# Editing a nanobody against a UBX domain-containing protein

The target was a UBX domain-containing protein from Neoptera.

Target sequence: MWSFETGVAETPTYFSLLLRVELNFNQTLRQQQDQAYLESLRADQEKERRRCEERERREGEARQQREKELEEQYHREEIQRQKIEYQKRIPDEPPSDHPEAVQIVIKLPNGMRLERRFLQSHSLEAVFYYVFCHPASPDTFEIATNFPKRVLNCAPQEGSHIQSLKEAGLRCREVLFVYDLEA

Starting nanobody, numbered sequentially along the chain: QVQLVESGGGLVQAGGSLRLSCAASGLTIRYYNLGWFRQAPGKEREFVAAIFWNGRTYYADSVKGRFTISRDNSKNTQYLQMNSLKPEDTAVYYCAATFAGNPRNPEQMSYWGQGTQVTVSS

Computed backbone of the complex, before any changes:
């Protein structure tokens, strides 16, 4: 071994190059295997991350929907409670032959038609309570005349005067329209 | 014994921001439609913003994109965030609440706050 290489200066260089090429090939193969492993690990981590994010998103959406349904249930229950309280504030219907009687026809948004007599001296609040207490009425509404449209200020207000039917110009027989403010 | 109390008003330069608060007592705002109104000297009270019990919001055209109404039912408080304020926004601001009335119509509000002054300087 040593003796044959001593006489040719280029022989050690030739073998050294062959060994260098073999070492480079093995090192490249190992790097490719390591890179493939790391890429597989990153893909697994990314898949797990996306799965966790999707689960959390679905859980958040479900919680939000449940909270919305609970708020709607609370509101419906409070509406029913208020209907019971406001029913007590609707004055008795006057006789049809009363000189101050006003026949009020109320058209609900669903097409239903209500009729009730009030006195000209009754507060417009009485009309508001009558509409509010009806099961088919919207939760939030305005009441208006038509031809021309005139919104009636009939909602209860603390410390404020609410017009009577007479003061609002409602006479004999009137048609009022209920508008749903949440539609 | 219902009481609405505004706070957060004051003096601010044009382009600045303020956040108004309206704390309620004697009623549960969760069930109410809420609103903000304002009145400048010599002018009628005007609608600014409303929020329905279900979270739907409405704004006057003059404040759209600059003002945001919100509510925190757990604190029984509503808010008005006012950004990019202009001298024309100078007014007394009132919060108000109604159970079934139109929260954009001041004549349908059942309860009113005392008002808080907002002044926007040039």
């Amino acid at each position: 071994m040593w003796s044959f290489e001593t006489g040719v200066a280029e022989t050690p260089t030739y073998f050294s190059l062959l060994l260098r090429v073999e070492l480079n090939f093995n090192q490249t193969l190992r790097q490719q295997q390591d890179q493939a492993y790391l890429e597989s690990l990153r893909a697994d981590q990314e898949k797990e991350r996306r799965r966790c994010e999707e689960r959390e998103r679905r859980e958040g959406e479900a919680r939000q929907q449940r909270e919305k349904e609970l708020e709607e249930q609370y509101h419906r229950e409070e509406i029913q409670r208020q209907k019971i309280e406001y029913q007590k504030r609707i004055p008795d219907e006057p006789p049809s032959d009363h000189p101050e009687a006003v026949q009020i026809v109320i058209k609900l948004p669903n097409g239903m038609r209500l009729e009730r007599r009030f006195l000209q001296s009754h507060s417009l609040e009485a009309v508001f309570y009558y509409v509010f207490c009806h099961p088919a009425s919207p939760d939030t509404f305005e009441i208006a005349t038509n031809f021309p449209k005139r919104v009636l200020n009939c909602a209860p207000q603390e410390g404020s005067h609410i017009q009577s039917l007479k003061e609002a110009g409602l006479r004999c027989r009137e048609v009022l329209f209920v508008y749903d403010l949440e539609a | 014994q219902v009481q609405l109390v505004e706070s957060g008003g004051g003096l601010v330069q044009a382009g600045g921001s303020l956040r108004l608060s309206c704390a309620a007592s004697g009623l549960t705002i969760r069930y109410y439609n809420l609103g903000w109104f304002r009145q400048a000297p010599g002018k009628e009270r005007e609608f600014v913003a409303a929020i329905f019990w279900n979270g739907r919001t409405y704004y006057a055209d003059s404040v759209k994109g600059r003002f945001t109404i919100s509510r925190d039912n757990s604190k029984n408080t509503q808010y008005l965030q006012m950004n990019s304020l202009k001298p024309e926004d100078t007014a007394v601001y009132y919060c108000a609440a109604t159970f079934a009335g139109n929260p954009r119509n001041p004549e349908q509000m059942s309860y009113w706050g005392q008002g808080t002054q907002v002044t926007v300087s040039s």

All structures and binding effects were predicted from computer-generated interfaces rather than measured.

## W53F

Introduced into the starting nanobody, W53F produced a large predicted loss in binding. Trp53 in CDR2 had rested against the target's Glu72, His75 and Glu182, hydrogen-bonding to the last. The mutant could not be placed reliably, perhaps because phenylalanine covers less surface and lacks the indole NH.

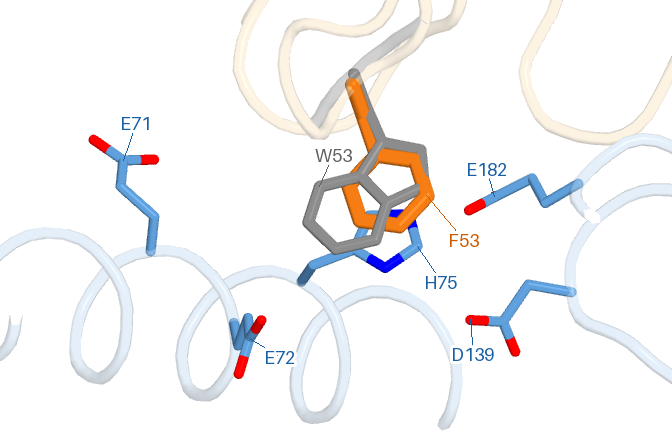
W53F, with the old side chain in gray, the new one in orange, and target residues including Glu72, His75 and Glu182 in blue. Here and below, any dashes link polar atoms that lie close in one sampled model; only those that persist from model to model count as bonds in the text.

## R56Y

With R56Y, affinity was expected to fall sharply. Arg56 in CDR2 had hydrogen-bonded to the backbone of target Glu182. No dependable pose emerged with tyrosine, so either the lost charge or the rigid ring could have been responsible.

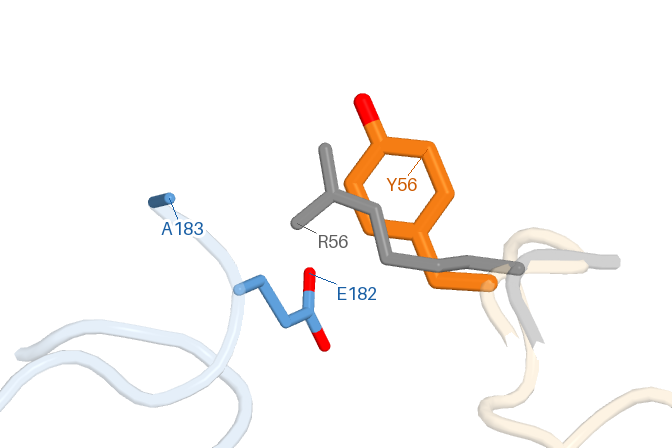
R56Y beside target Glu182 and Ala183.

## Y31L

The Y31L mutant was predicted to bind worse. Tyr31 in CDR1 had lain against Tyr74 and Glu78 on a target helix, whereas leucine reached only Glu78. Other contacts shifted both ways, and the binder's Arg30 picked up Tyr74, but apparently this did not make up for the missing ring.

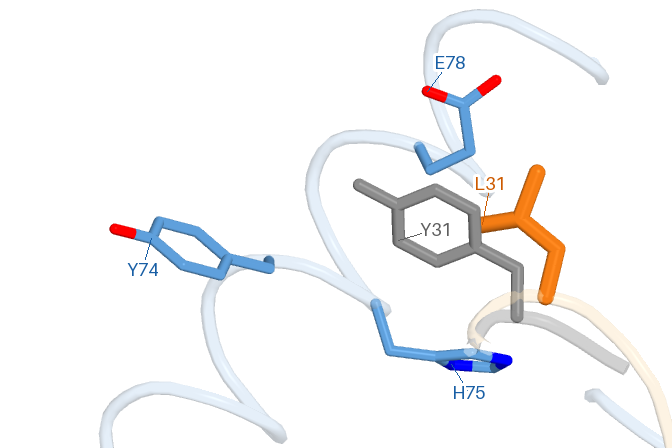
Y31L with target Tyr74, His75 and Glu78.

## R30E

After R30E, the binder showed a large loss in computed affinity. Arg30 in CDR1 had formed a salt bridge with target Glu71. The mutant had no convincing bound arrangement, plausibly because reversing the charge turned attraction into repulsion.

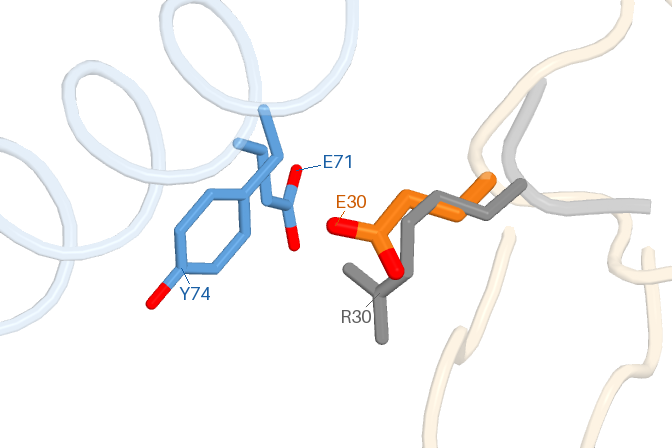
R30E with target Glu71 and Tyr74.

## R56K

R56K left predicted binding about unchanged, and the starting design remained the current lead. Lysine gave up arginine's hydrogen bond to the target's Glu182 backbone and made no persistent contact of its own. That suggested positive charge near this acidic stretch mattered more than the particular bond.

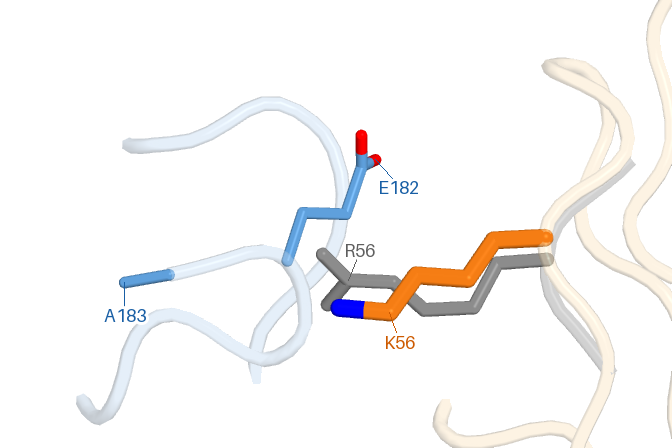
R56K beside target Glu182 and Ala183.

## A100Y

Placed in the current lead, A100Y caused a steep drop in modelled binding. Ala100 in CDR3 had touched target Phe132 while its backbone hydrogen-bonded to that of target Phe141. Such a close approach probably left no room for tyrosine, although the mutant gave no reliable structure to check.

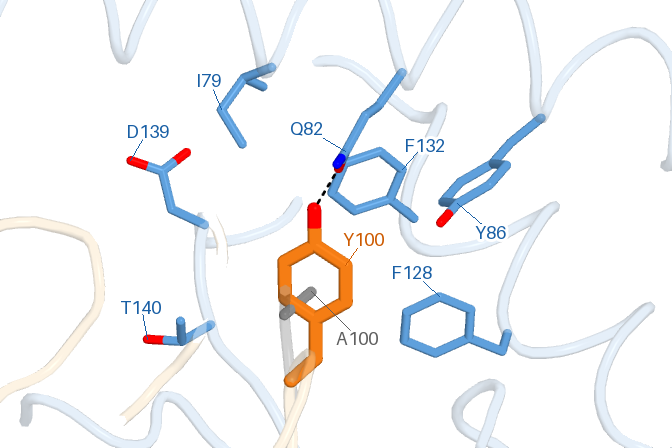
A100Y among target residues including Phe128, Phe132 and Thr140.

## F99W

With F99W, affinity was predicted to decrease greatly. Phe99 in CDR3 had nestled against the target's Glu78, Ile79, Gln82 and Phe132. The mutant's placement was uncertain, and the indole may simply have been too large for the space between these helical residues.

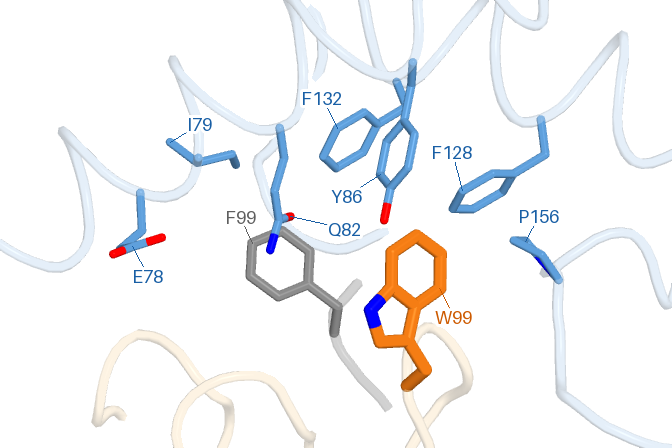
F99W among target residues including Glu78, Ile79, Gln82 and Phe132.

## Y31F

The Y31F mutant was predicted to bind better and became the current lead. Phenylalanine kept the contacts with target Tyr74 and Glu78, and the binder's Arg30 gained one with Tyr74. That extra contact had also appeared with leucine, so it could hardly explain the gain alone. The site seemed to prefer a ring without a hydroxyl, perhaps because it costs less to remove from water.

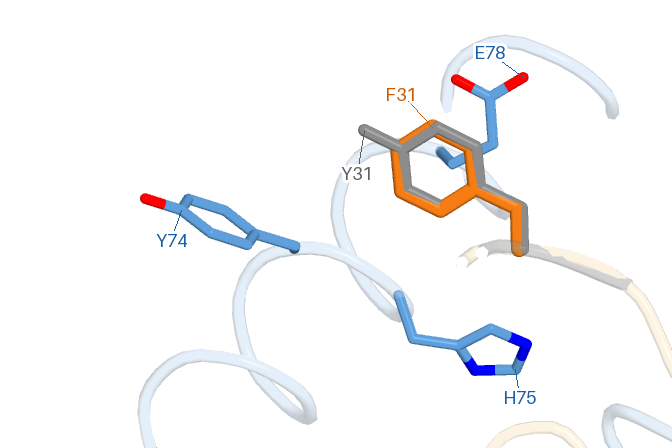
Y31F with target Tyr74, His75 and Glu78.

## Q108Y

After Q108Y, the binder gained predicted affinity over the current lead, and the edit was kept alongside Y31F. Gln108 in CDR3 had only grazed the target. Tyrosine settled against target Phe128, Glu142, Val151 and Ala155 and hydrogen-bonded to the backbones of Ile143 and Leu152. Its ring appeared to fill a partly hydrophobic hollow, with main-chain partners available for the hydroxyl.

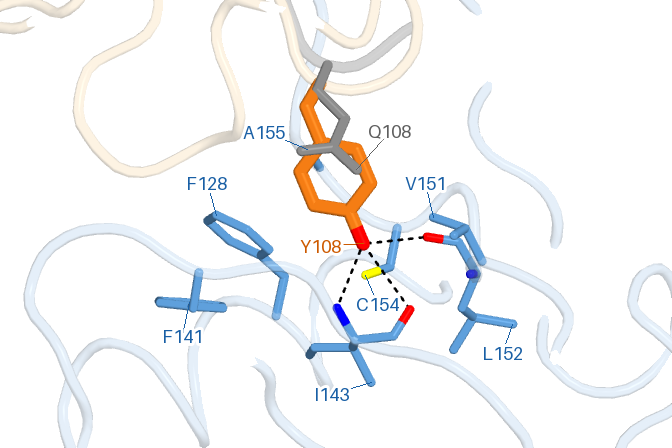
Q108Y among target residues including Phe128, Ile143, Val151, Leu152 and Ala155.

## F99L

F99L strengthened modelled binding and joined Y31F/Q108Y in the current lead. Leucine retained the contacts with target Ile79, Gln82 and Phe132 while giving up Glu78. Taken with the tryptophan result, this suggested that a smaller hydrophobic side chain fitted more comfortably, even though it touched less of the target.

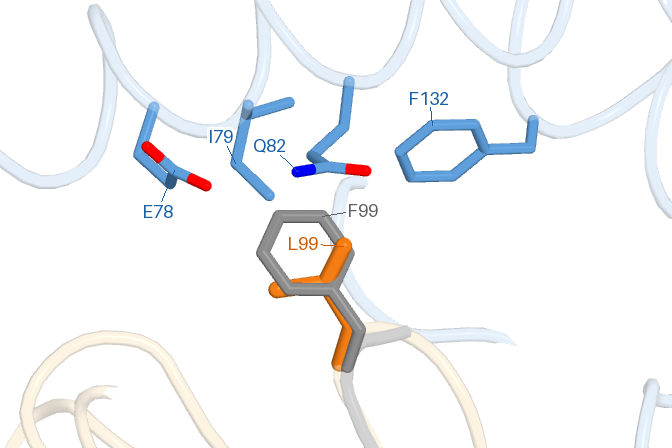
F99L with target Glu78, Ile79, Gln82 and Phe132.

## A100G

Introduced into the current lead, A100G produced a predicted loss in binding. Glycine preserved the backbone bond to target Phe141 but no longer reached Phe132. A hydrogen bond that the lead made between binder Asn105 and target Glu142 also disappeared. Alanine's methyl probably both filled a small space and steadied the loop.

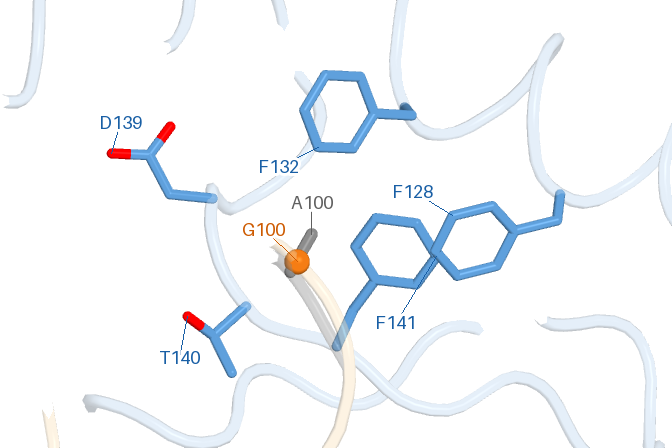
A100G near target residues including Phe132 and Phe141.

## A100D

With A100D, affinity was expected to drop steeply, and no trustworthy pose was found. Aspartate would have put a charge where alanine's methyl met target Phe132, with the acidic Asp139 nearby. The tyrosine, glycine and aspartate results together pointed to a snug, nonpolar site.

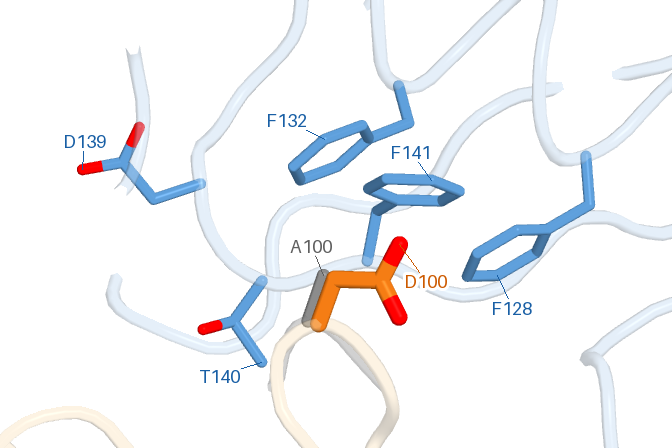
A100D laid onto the earlier design's pose, near target residues including Phe132, Asp139 and Phe141.

## M109A

The M109A mutant was computed to bind far worse. Methionine and alanine at this CDR3 position both merely brushed target Pro156 and Gln157. Elsewhere, binder Phe31 lost a contact it had by then acquired with target His75. These contacts did not explain so large an effect, though methionine may have supported the loop's shape from within.

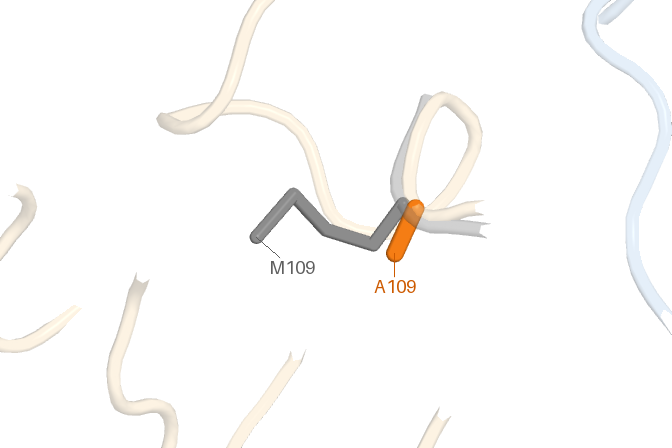
M109A, with no target residue close enough to be drawn.

## G101S

After G101S, predicted affinity fell far below that of the current lead. Neither glycine nor serine at this CDR3 position made more than glancing contact. However, binder Asn33 lost its hydrogen bond to target Thr140, and target Glu142 lost both its packing with binder Asn102 and its hydrogen bond to Asn105. The loop may have needed glycine's small size or backbone freedom to keep those partners aligned.

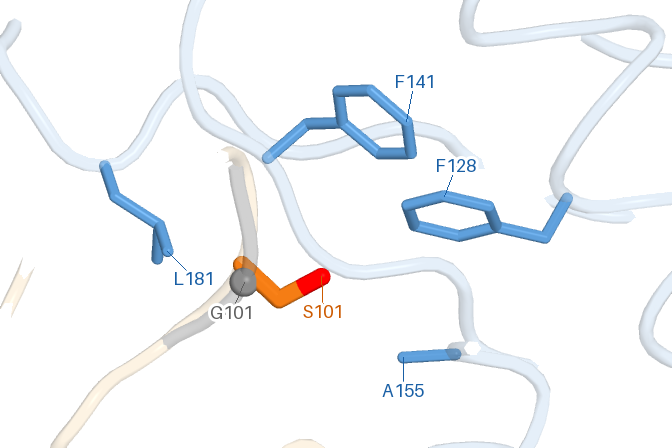
G101S with target Phe128, Phe141, Ala155 and Leu181.

## Y108E

Y108E greatly weakened predicted binding and left the complex poorly defined. It removed the ring that had lain against target Phe128, Glu142, Val151 and Ala155, along with the hydroxyl suited to bonding with the target backbone. A carboxylate was probably unwelcome among these nonpolar groups and beside Glu142.

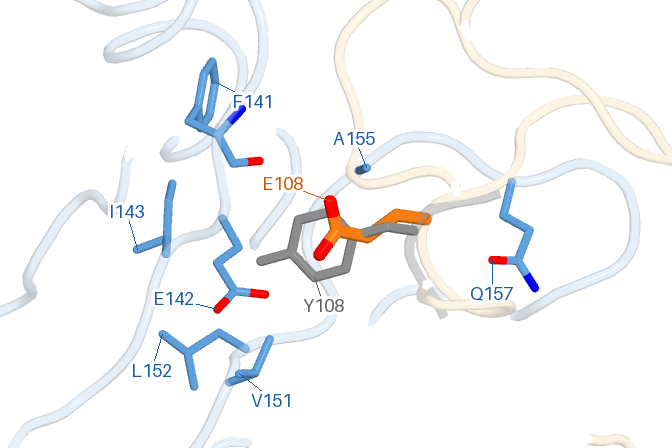
Y108E among target residues including Glu142, Ile143, Val151 and Leu152.

## R56M

Made in the current lead, R56M brought a large loss in computed binding. Methionine leaned on target Glu182 but lacked arginine's hydrogen bond to its backbone. Lysine had been tolerated without that bond, while both neutral replacements fared badly, so the missing positive charge was the likeliest cause.

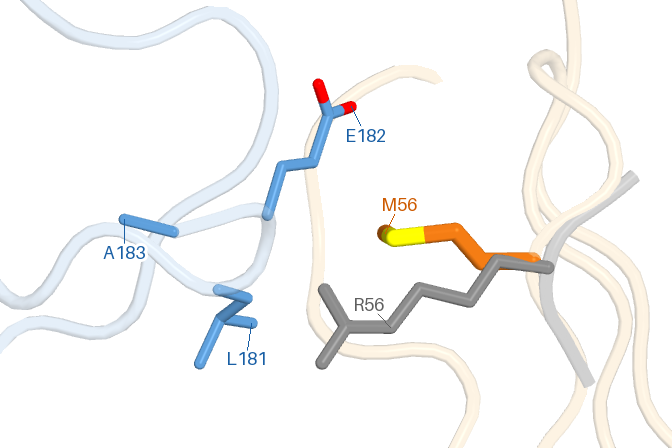
R56M beside target Leu181, Glu182 and Ala183.

## F31D

With F31D, affinity was predicted to decline sharply. Phe31 had covered target Tyr74, His75 and Glu78, whereas aspartate touched only Glu78, bringing two negative charges together. The neighbouring salt bridge from binder Arg30 to target Glu71 also broke. Repulsion and lost aromatic packing probably both contributed.

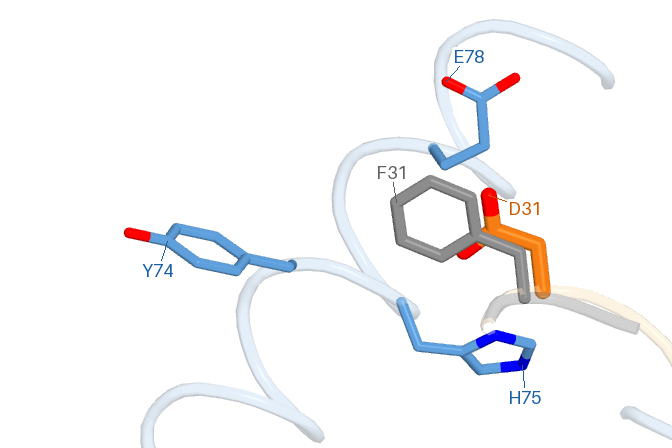
F31D with target Tyr74, His75 and Glu78.

## Y31F/F99L/Q108Y

The best design overall carried Y31F/F99L/Q108Y. It was predicted to bind far better than the starting nanobody, and its interface was modelled with confidence.

Final sequence: QVQLVESGGGLVQAGGSLRLSCAASGLTIRFYNLGWFRQAPGKEREFVAAIFWNGRTYYADSVKGRFTISRDNSKNTQYLQMNSLKPEDTAVYYCAATLAGNPRNPEYMSYWGQGTQVTVSS

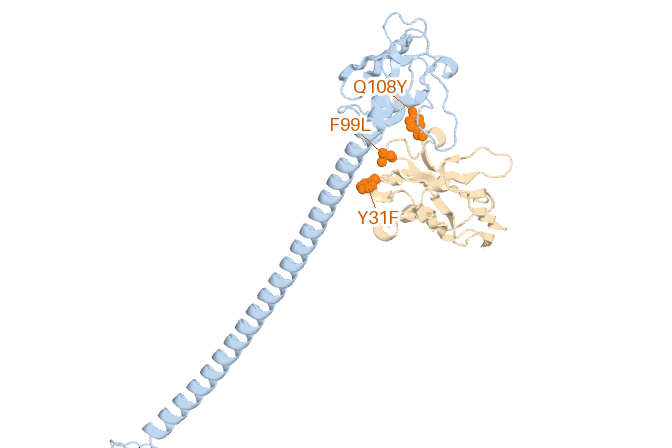
The whole final complex, with the target in pale blue, the binder in pale orange and the Y31F/F99L/Q108Y side chains as orange spheres.

The predictions favored a CDR3 closely fitted to the target surface around Phe128 and Phe132. That meant a medium-sized hydrophobic residue such as leucine at binder position 99, alanine at 100, and tyrosine at 108 for both packing and hydrogen bonds to the target backbone. The binder's Gly101 and Met109 were worth keeping despite making little direct contact.

In the other binder loops, they favored arginine at 30 opposite target Glu71, phenylalanine at 31 against the target helix, tryptophan at 53, and arginine or lysine at 56 near target Glu182. The changes to avoid were acidic side chains at 30, 31, 100 or 108, oversized rings at 99 or 100, shrinking Trp53 or Ala100, and neutralizing position 56.